The target is an alkyl hydroperoxide reductase subunit C/thiol specific antioxidant domain-containing protein from Alistipes.

Target sequence: MGYNRILKPVIFSTPTNEKIDLSEFEGRYIILLFWDACSSKDQNILSDLQILYDKIKTEKDVSLYAVYVWTPNENKLAIIDEISHSFPCLYTARNGYTTTILGVTKYPTMLILNKKSEIIYNGKFTLNALSCIK

Starting minibinder sequence: MNEQEIEVLEGFFEEVKEIFKVYGIYNEEKFEKFKKEAKERIEKSPEFRKKLEEIRKKYELGELDESEYHYNINVLLIEFLEEDMENLEKELRQ

Backbone model:
Amino acid sequence: MGYNRILKPVIFSTPTNEKIDLSEFEGRYIILLFWDACSSKDQNILSDLQILYDKIKTEKDVSLYAVYVWTPNENKLAIIDEISHSFPCLYTARNGYTTTILGVTKYPTMLILNKKSEIIYNGKFTLNALSCIK
Amino acid sequence: MNEQEIEVLEGFFEEVKEIFKVYGIYNEEKFEKFKKEAKERIEKSPEFRKKLEEIRKKYELGELDESEYHYNINVLLIEFLEEDMENLEKELRQ
Repeated sequence: MGYNRILKPVIFSTPTNEKIDLSEFEGRYIILLFWDACSSKDQNILSDLQILYDKIKTEKDVSLYAVYVWTPNENKLAIIDEISHSFPCLYTARNGYTTTILGVTKYPTMLILNKKSEIIYNGKFTLNALSCIK
Repeated sequence: MNEQEIEVLEGFFEEVKEIFKVYGIYNEEKFEKFKKEAKERIEKSPEFRKKLEEIRKKYELGELDESEYHYNINVLLIEFLEEDMENLEKELRQ
């Protein structure tokens, strides 16, 4: 059972190891796409992510982050450099505390949080999930 | 606990540590004491051991994949240590 209530803070790392607390973005819809080494090599997923980002990138109240999940033995910087630089990327440990409190067990997984930081979508990556954003 | 389960536990502690650092209340001495005491509680708890063994058995039988195995361990840890983490937070804010 995943946790629908987000414990504060929910922390991700930037490629430069700065920490971002997701709850600081209250007042904004947040789209998180959690992906891993296997899904990062799927050109259909990469293409669909680019389409999604291009569609929402000018929206003032919607943010998107591609959250890469990895194991300690991966070179995260090389992987991030390999994927497109046209959308924001963050990272977290694969199958750790953070993904557990967000209820993420499979990859790729799309989460959408509303302006109160409540999870309103948790499931497969699909553009149809944007209908949750009003 | 086997080697894979120990790695999950250590990762859990590292992420909890980062939470308290973001809160601006992290104290290494108090956090290491909490970590030591949490490990002792885990080691001494028949209830924790039984639940962990059930999760491991499901993984060994192929009922859980590796991601689900780790997820279930983390759920167990959060549930088992919830009060310990709350008490640590209160102590750190004093």

Every structure and binding outcome here comes from prediction, and none has been measured.

## Design 1: position 15

Changing E to N at position 15 of the binder pushes predicted binding downward. In the starting design, this helix 1 glutamate lies against target G96 and Y97 and hydrogen bonds to the backbone of Y97 and T98, as well as the T98 side chain. Asparagine is shorter and uncharged, so it probably cannot reproduce that arrangement, although the variant's pose is too uncertain to tell. The starting design remains the current lead.

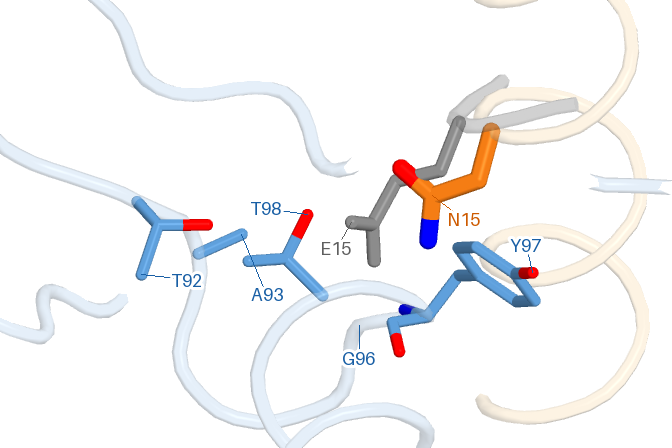
E to N at binder position 15, with the old side chain in gray, the new one in orange and target residues, including G96, Y97 and T98, in blue. Only one of the repeated predictions is pictured each time, with dashes for its possible hydrogen bonds; some don't hold up in repeat predictions, and the text doesn't count them.

## Design 2: position 22

With V to Y at position 22, predicted binding goes up. The valine, on helix 1, touches only target I11. Tyrosine keeps that contact, extends over target K19, I20 and D21, and hydrogen bonds to target E24. Next door, binder Y23 gains a hydrogen bond to target D21. A long ring with a polar tip seems to suit a surface that runs from nonpolar to charged. This design becomes the current lead.

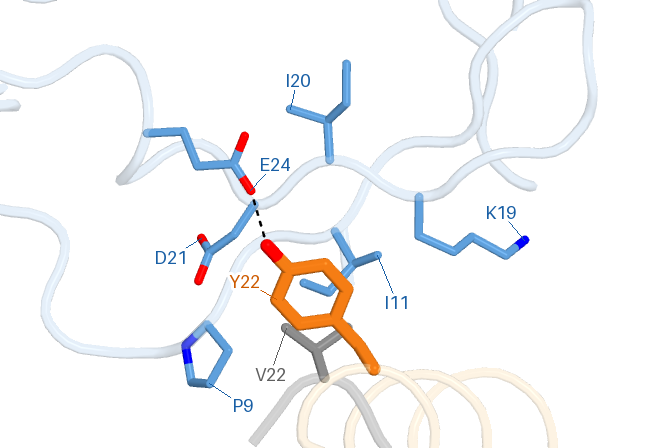
V to Y at binder position 22, shown with target I11, K19, D21 and E24.

## Design 3: position 16

For V to I at position 16, modelled binding is about the same as in the current lead. Both side chains rest against target Y97 from helix 1, and the extra carbon of isoleucine finds no new partner. The lead keeps its valine.

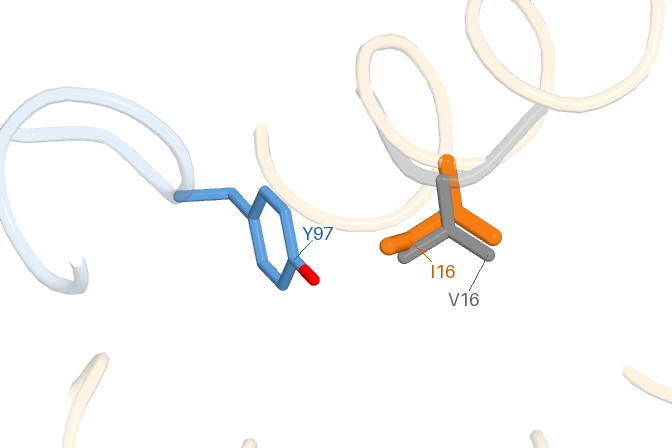
V to I at binder position 16, beside target Y97.

## Design 4: position 12

Changing F to E at position 12 drives predicted binding sharply downward. The phenylalanine, also on helix 1, sits against the ring of target Y97, while the glutamate variant cannot be placed reliably. The likely cost is trading a nonpolar contact for a charge that prefers to stay in water. The change is dropped.

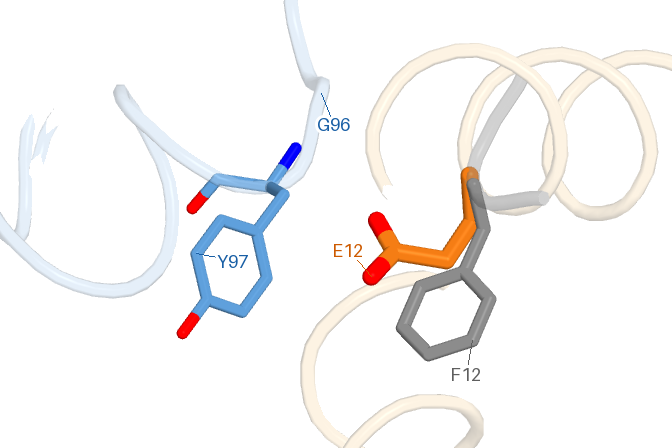
F to E at binder position 12, with target G96 and Y97.

## Design 5: position 67

With S to R at position 67, computed binding goes down. The serine, on helix 4, hydrogen bonds to target loop residues R94 and N95. Arginine instead forms a salt bridge with target D36 and leans on target Y107, while binder V16 loses touch with target Y97. A new salt bridge can look attractive, but here it apparently does not repay what is lost. Serine stays.

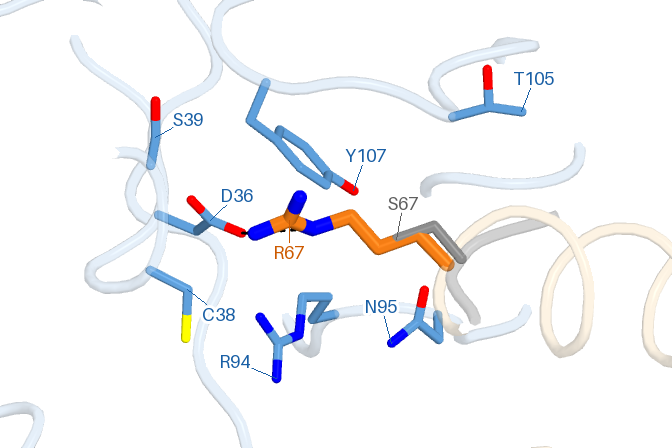
S to R at binder position 67, with target D36, R94, N95 and Y107.

## Design 6: positions 15 and 23

This design combines E to R at position 15 with Y to Q at position 23; relative to the current lead, predicted binding deteriorates greatly. In the lead, binder E15 hydrogen bonds to target Y97 and T98, and binder Y23 contacts target P9 and D21. The variant gives no dependable pose. Arginine is a plausible culprit, since it cannot accept hydrogen bonds as glutamate does, but this design alone cannot separate the changes. The lead is unchanged.

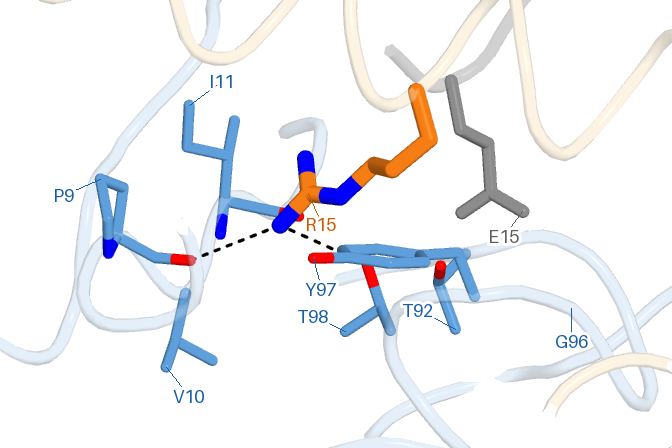
E to R at binder position 15, with target residues including G96, Y97 and T98.

## Design 7: position 71

Changing Y to N at position 71 sends modelled binding steeply downward. From helix 4, the tyrosine spreads across target T100, G103 and T105. Asparagine hydrogen bonds to T100 and still touches T105, but no longer reaches G103. Binder V75 gains a contact with target Y3, while binder V16 and I78 lose target Y97 and T100, respectively. A small polar group seems a poor substitute for the ring's broad surface, and the tyrosine is retained.

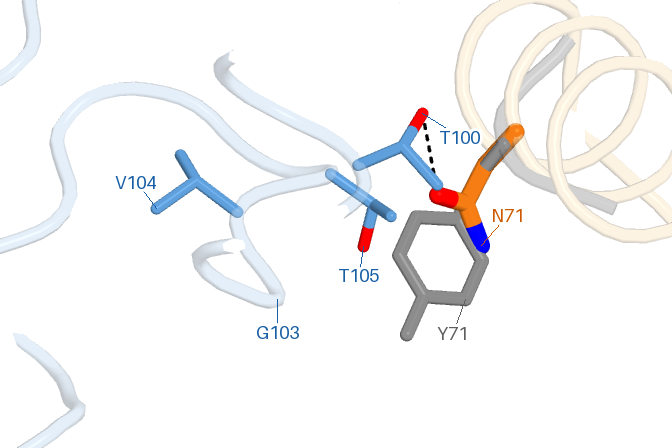
Y to N at binder position 71, with target T100, G103, V104 and T105.

## Design 8: positions 12 and 19

With F to L at position 12 and I to W at position 19, predicted binding falls a long way. Leucine still meets target Y97. At position 19, tryptophan keeps the contact with target P9 but exchanges target Y97 for I11. Binder S67 gains a backbone hydrogen bond with target T105, yet binder E15 loses its bond to the target T98 side chain and binder V16 parts from Y97. The fit around Y97 appears to loosen, though either change could be responsible. Neither is kept.

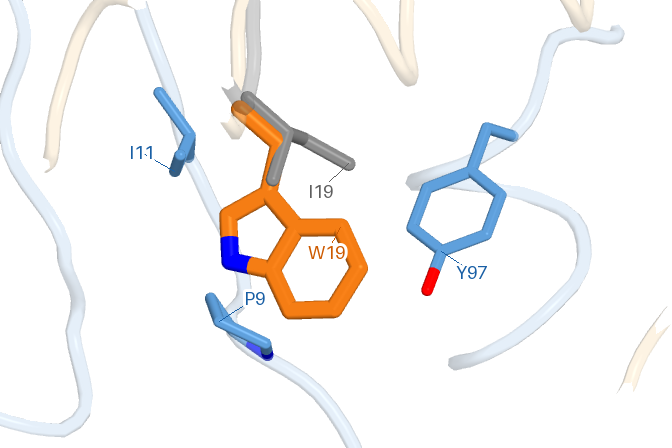
I to W at binder position 19, with target P9, I11 and Y97.

## Design 9: position 15

E to N at position 15 returns, now alongside binder Y22; relative to the current lead, computed binding deteriorates severely. Asparagine still touches target G96 and Y97 and bonds to the Y97 backbone, but the glutamate's hydrogen bonds to target T98 are gone. The binder also shifts: its V16, I19 and Y23 lose contacts with target Y97, P9 and D21, respectively. New interactions of binder E18 with target K19 and binder H70 with target N95 evidently do not compensate. Glutamate stays.

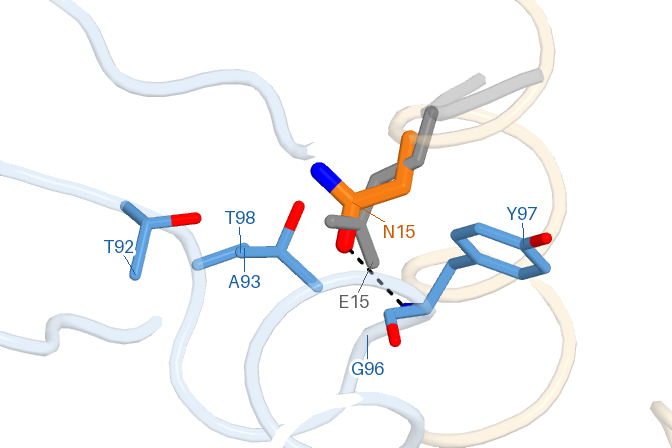
E to N at binder position 15, with target T92, A93, G96, Y97 and T98.

## Design 10: positions 70 and 86

Together, H to L at position 70 and E to K at position 86 push predicted binding upward. Both sit on helix 4. Leucine lies against target N95, as histidine does in the lead. The glutamate has no steady partner on the target, whereas lysine meets target I6, presumably through its nonpolar stem.

Elsewhere, binder I19 and F20 pick up target L7 and binder I78 picks up target I6, while binder V16 and Y71 lose target Y97 and G103, respectively. Better coverage of the target's I6 and L7 may explain the gain, but neither change can be credited alone. Both enter the current lead.

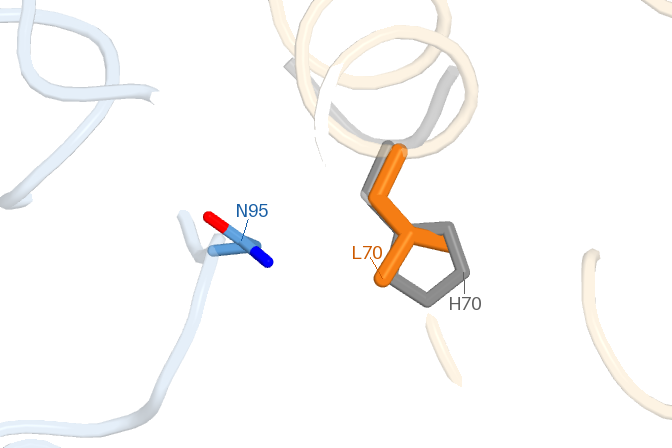
H to L at binder position 70, beside target N95.

## Design 11: position 20

With F to Q at position 20, expected binding stays roughly put. The helix 1 phenylalanine touches target L7, whereas glutamine makes no lasting contact. Binder I19 also loses L7, and binder I78 and E82 lose target I6, but binder V16 and Y71 regain target Y97 and G103. These shifts may offset one another. The current lead keeps F20.

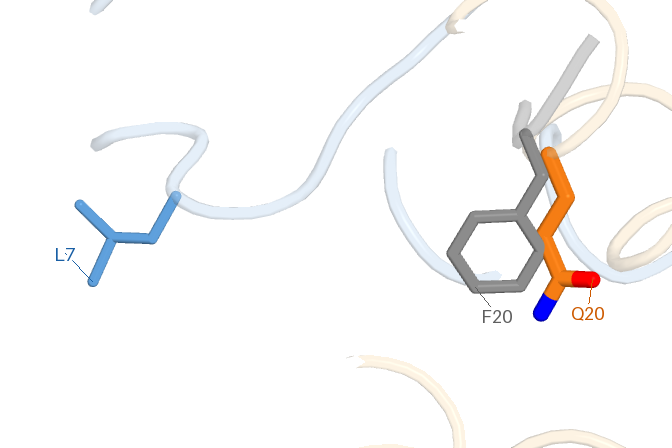
F to Q at binder position 20, beside target L7.

## Design 12: position 23

For Y to Q at position 23 on its own, predicted binding improves on the current lead. Both residues lie against target P9, and the only added contact is between binder Y71 and target G103, so the contacts do little to explain the gain. The result does suggest that arginine at position 15 causes the drop in design 6, although the backgrounds differ. This design becomes the current lead.

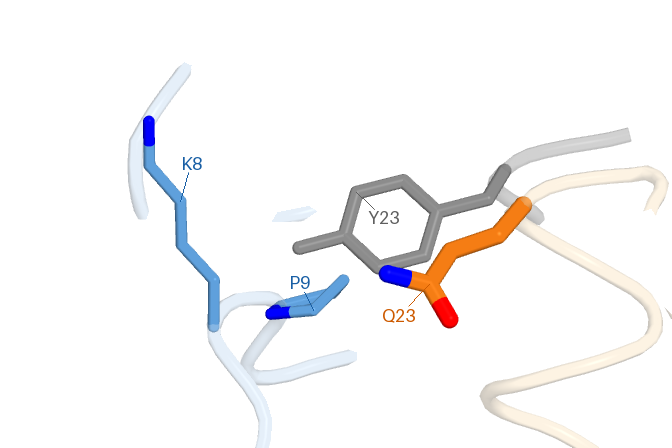
Y to Q at binder position 23, with target K8 and P9.

## Design 13: positions 15 and 78

Changing E to Q at position 15 and I to A at position 78 pushes modelled binding far downward. In the lead, the glutamate hydrogen bonds to target Y97 and T98, and the helix 4 isoleucine touches target I6, Y97 and T100. One change removes a charge and the other removes nonpolar bulk. With no trustworthy pose for the variant, there are no new contacts to compare. The pair is set aside.

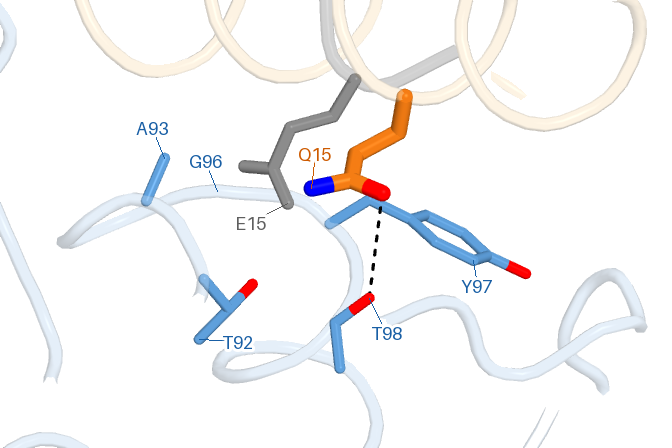
E to Q at binder position 15, with target A93, G96, Y97 and T98.

## Design 14: position 78

With I to A at position 78 alone, predicted binding holds about steady. Alanine only grazes target I6 and gives up target Y97 and T100, so the isoleucine's contacts seem to contribute little. This points to glutamine at position 15 as the main problem in design 13. Because glutamine nearly matches glutamate in size, the charged carboxylate itself probably matters. The current lead retains I78.

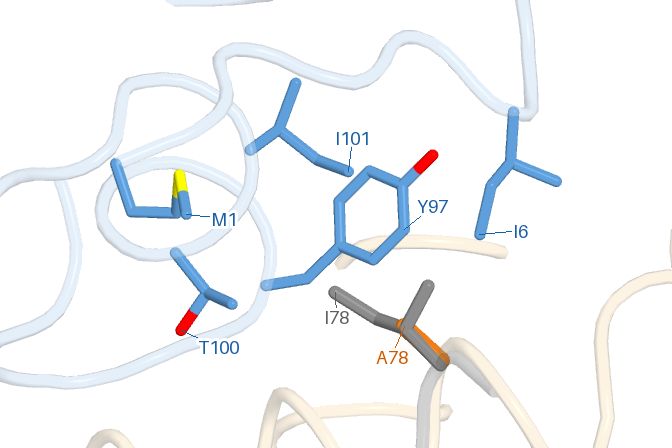
I to A at binder position 78, with target I6, Y97 and T100.

## Design 15: position 15

For E to Y at position 15, computed binding deteriorates sharply relative to the current lead. Tyrosine touches target I11 and Y97 and hydrogen bonds to the I11 backbone and the target T98 side chain. It lacks the glutamate's contacts with target A93 and G96 and its bonds to the backbone of Y97 and T98. Binder E89 also loses target L7. Hydrogen bonds made elsewhere apparently cannot replace those of the carboxylate, and the change is dropped.

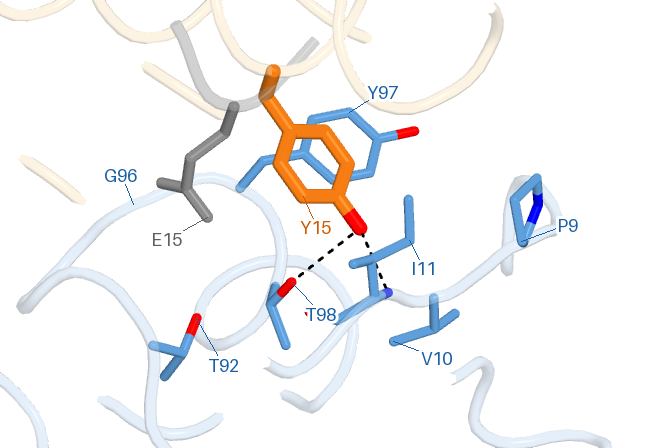
E to Y at binder position 15, with target I11, G96, Y97 and T98.

## Design 16: position 23

Changing Q to V at position 23 leaves predicted binding essentially where it is. Valine rests against target P9, as glutamine does, which suggests that this contact does not need a polar amide. The current lead keeps Q23.

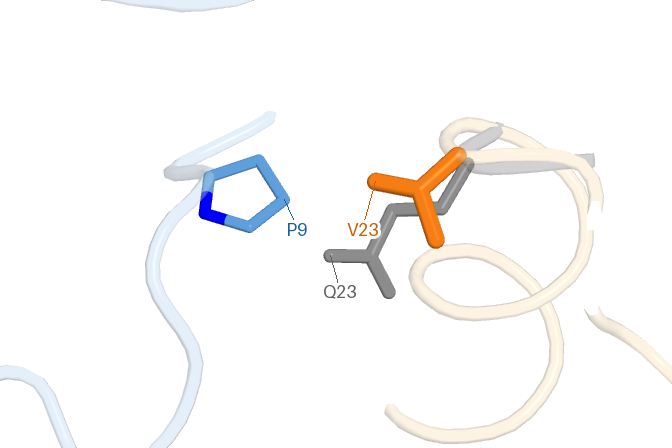
Q to V at binder position 23, beside target P9.

## Design 17: position 18

With E to P at position 18, predicted binding goes down. The glutamate forms a salt bridge with target K19, whereas proline merely brushes target I11. Binder Y22 gains target I20, but binder Y71 and E89 lose target G103 and L7, respectively. Proline also lacks the backbone NH that a helix uses for hydrogen bonding, so strain in helix 1 may add to the cost of the lost charge pair. The change is not kept.

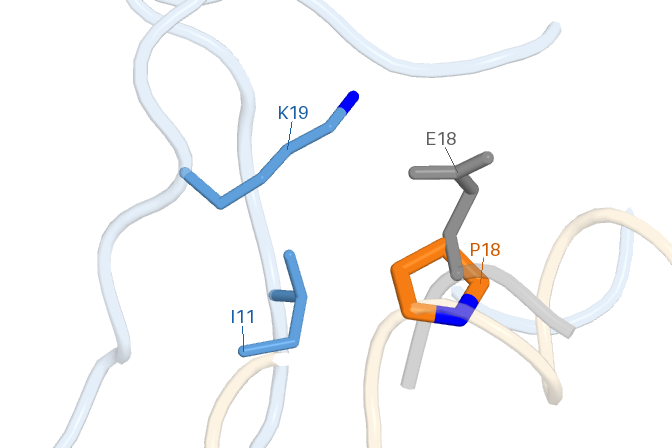
E to P at binder position 18, with target I11 and K19.

## What the predictions favor

The best design overall is design 12, which is predicted to bind far better than the start and has a confidently modelled interface. It carries V to Y at position 22, Y to Q at position 23, H to L at position 70 and E to K at position 86.

Final sequence: MNEQEIEVLEGFFEEVKEIFKYQGIYNEEKFEKFKKEAKERIEKSPEFRKKLEEIRKKYELGELDESEYLYNINVLLIEFLEEDMKNLEKELRQ

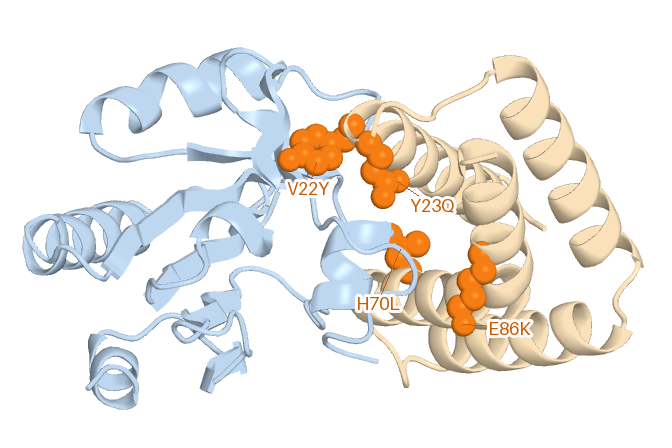
The whole final complex, with the target in pale blue, the binder in pale orange and the side chains that differ from the start as orange spheres.

Above all, the predictions favor glutamate at binder position 15, hydrogen bonded to target Y97 and T98. These residues begin a helix, where free backbone NH groups generally welcome a negative charge. Nearby, the favored binder has F12 and I19 against target Y97. On helix 4, the predictions favor a broad tyrosine ring at position 71, covering target T100 and G103 through T105, and serine over arginine at position 67. Binder N74 bonds to the backbone of target N95, though no design tests its importance.

Farther out, the predictions favor tyrosine at position 22, reaching from target I11 to E24, and glutamate at position 18, opposite target K19. Binder L70 and K86 are favored as a pair, accompanied by more contact with target I6 and L7. At position 23, glutamine does better than tyrosine, and valine serves about as well as glutamine. Binder positions 16, 20 and 78 tolerate the single changes tried.

The changes to avoid, by these predictions, are replacing binder E15, putting an acid at position 12, combining leucine at 12 with tryptophan at 19, shrinking Y71 to a small polar residue, and placing proline within helix 1 at position 18.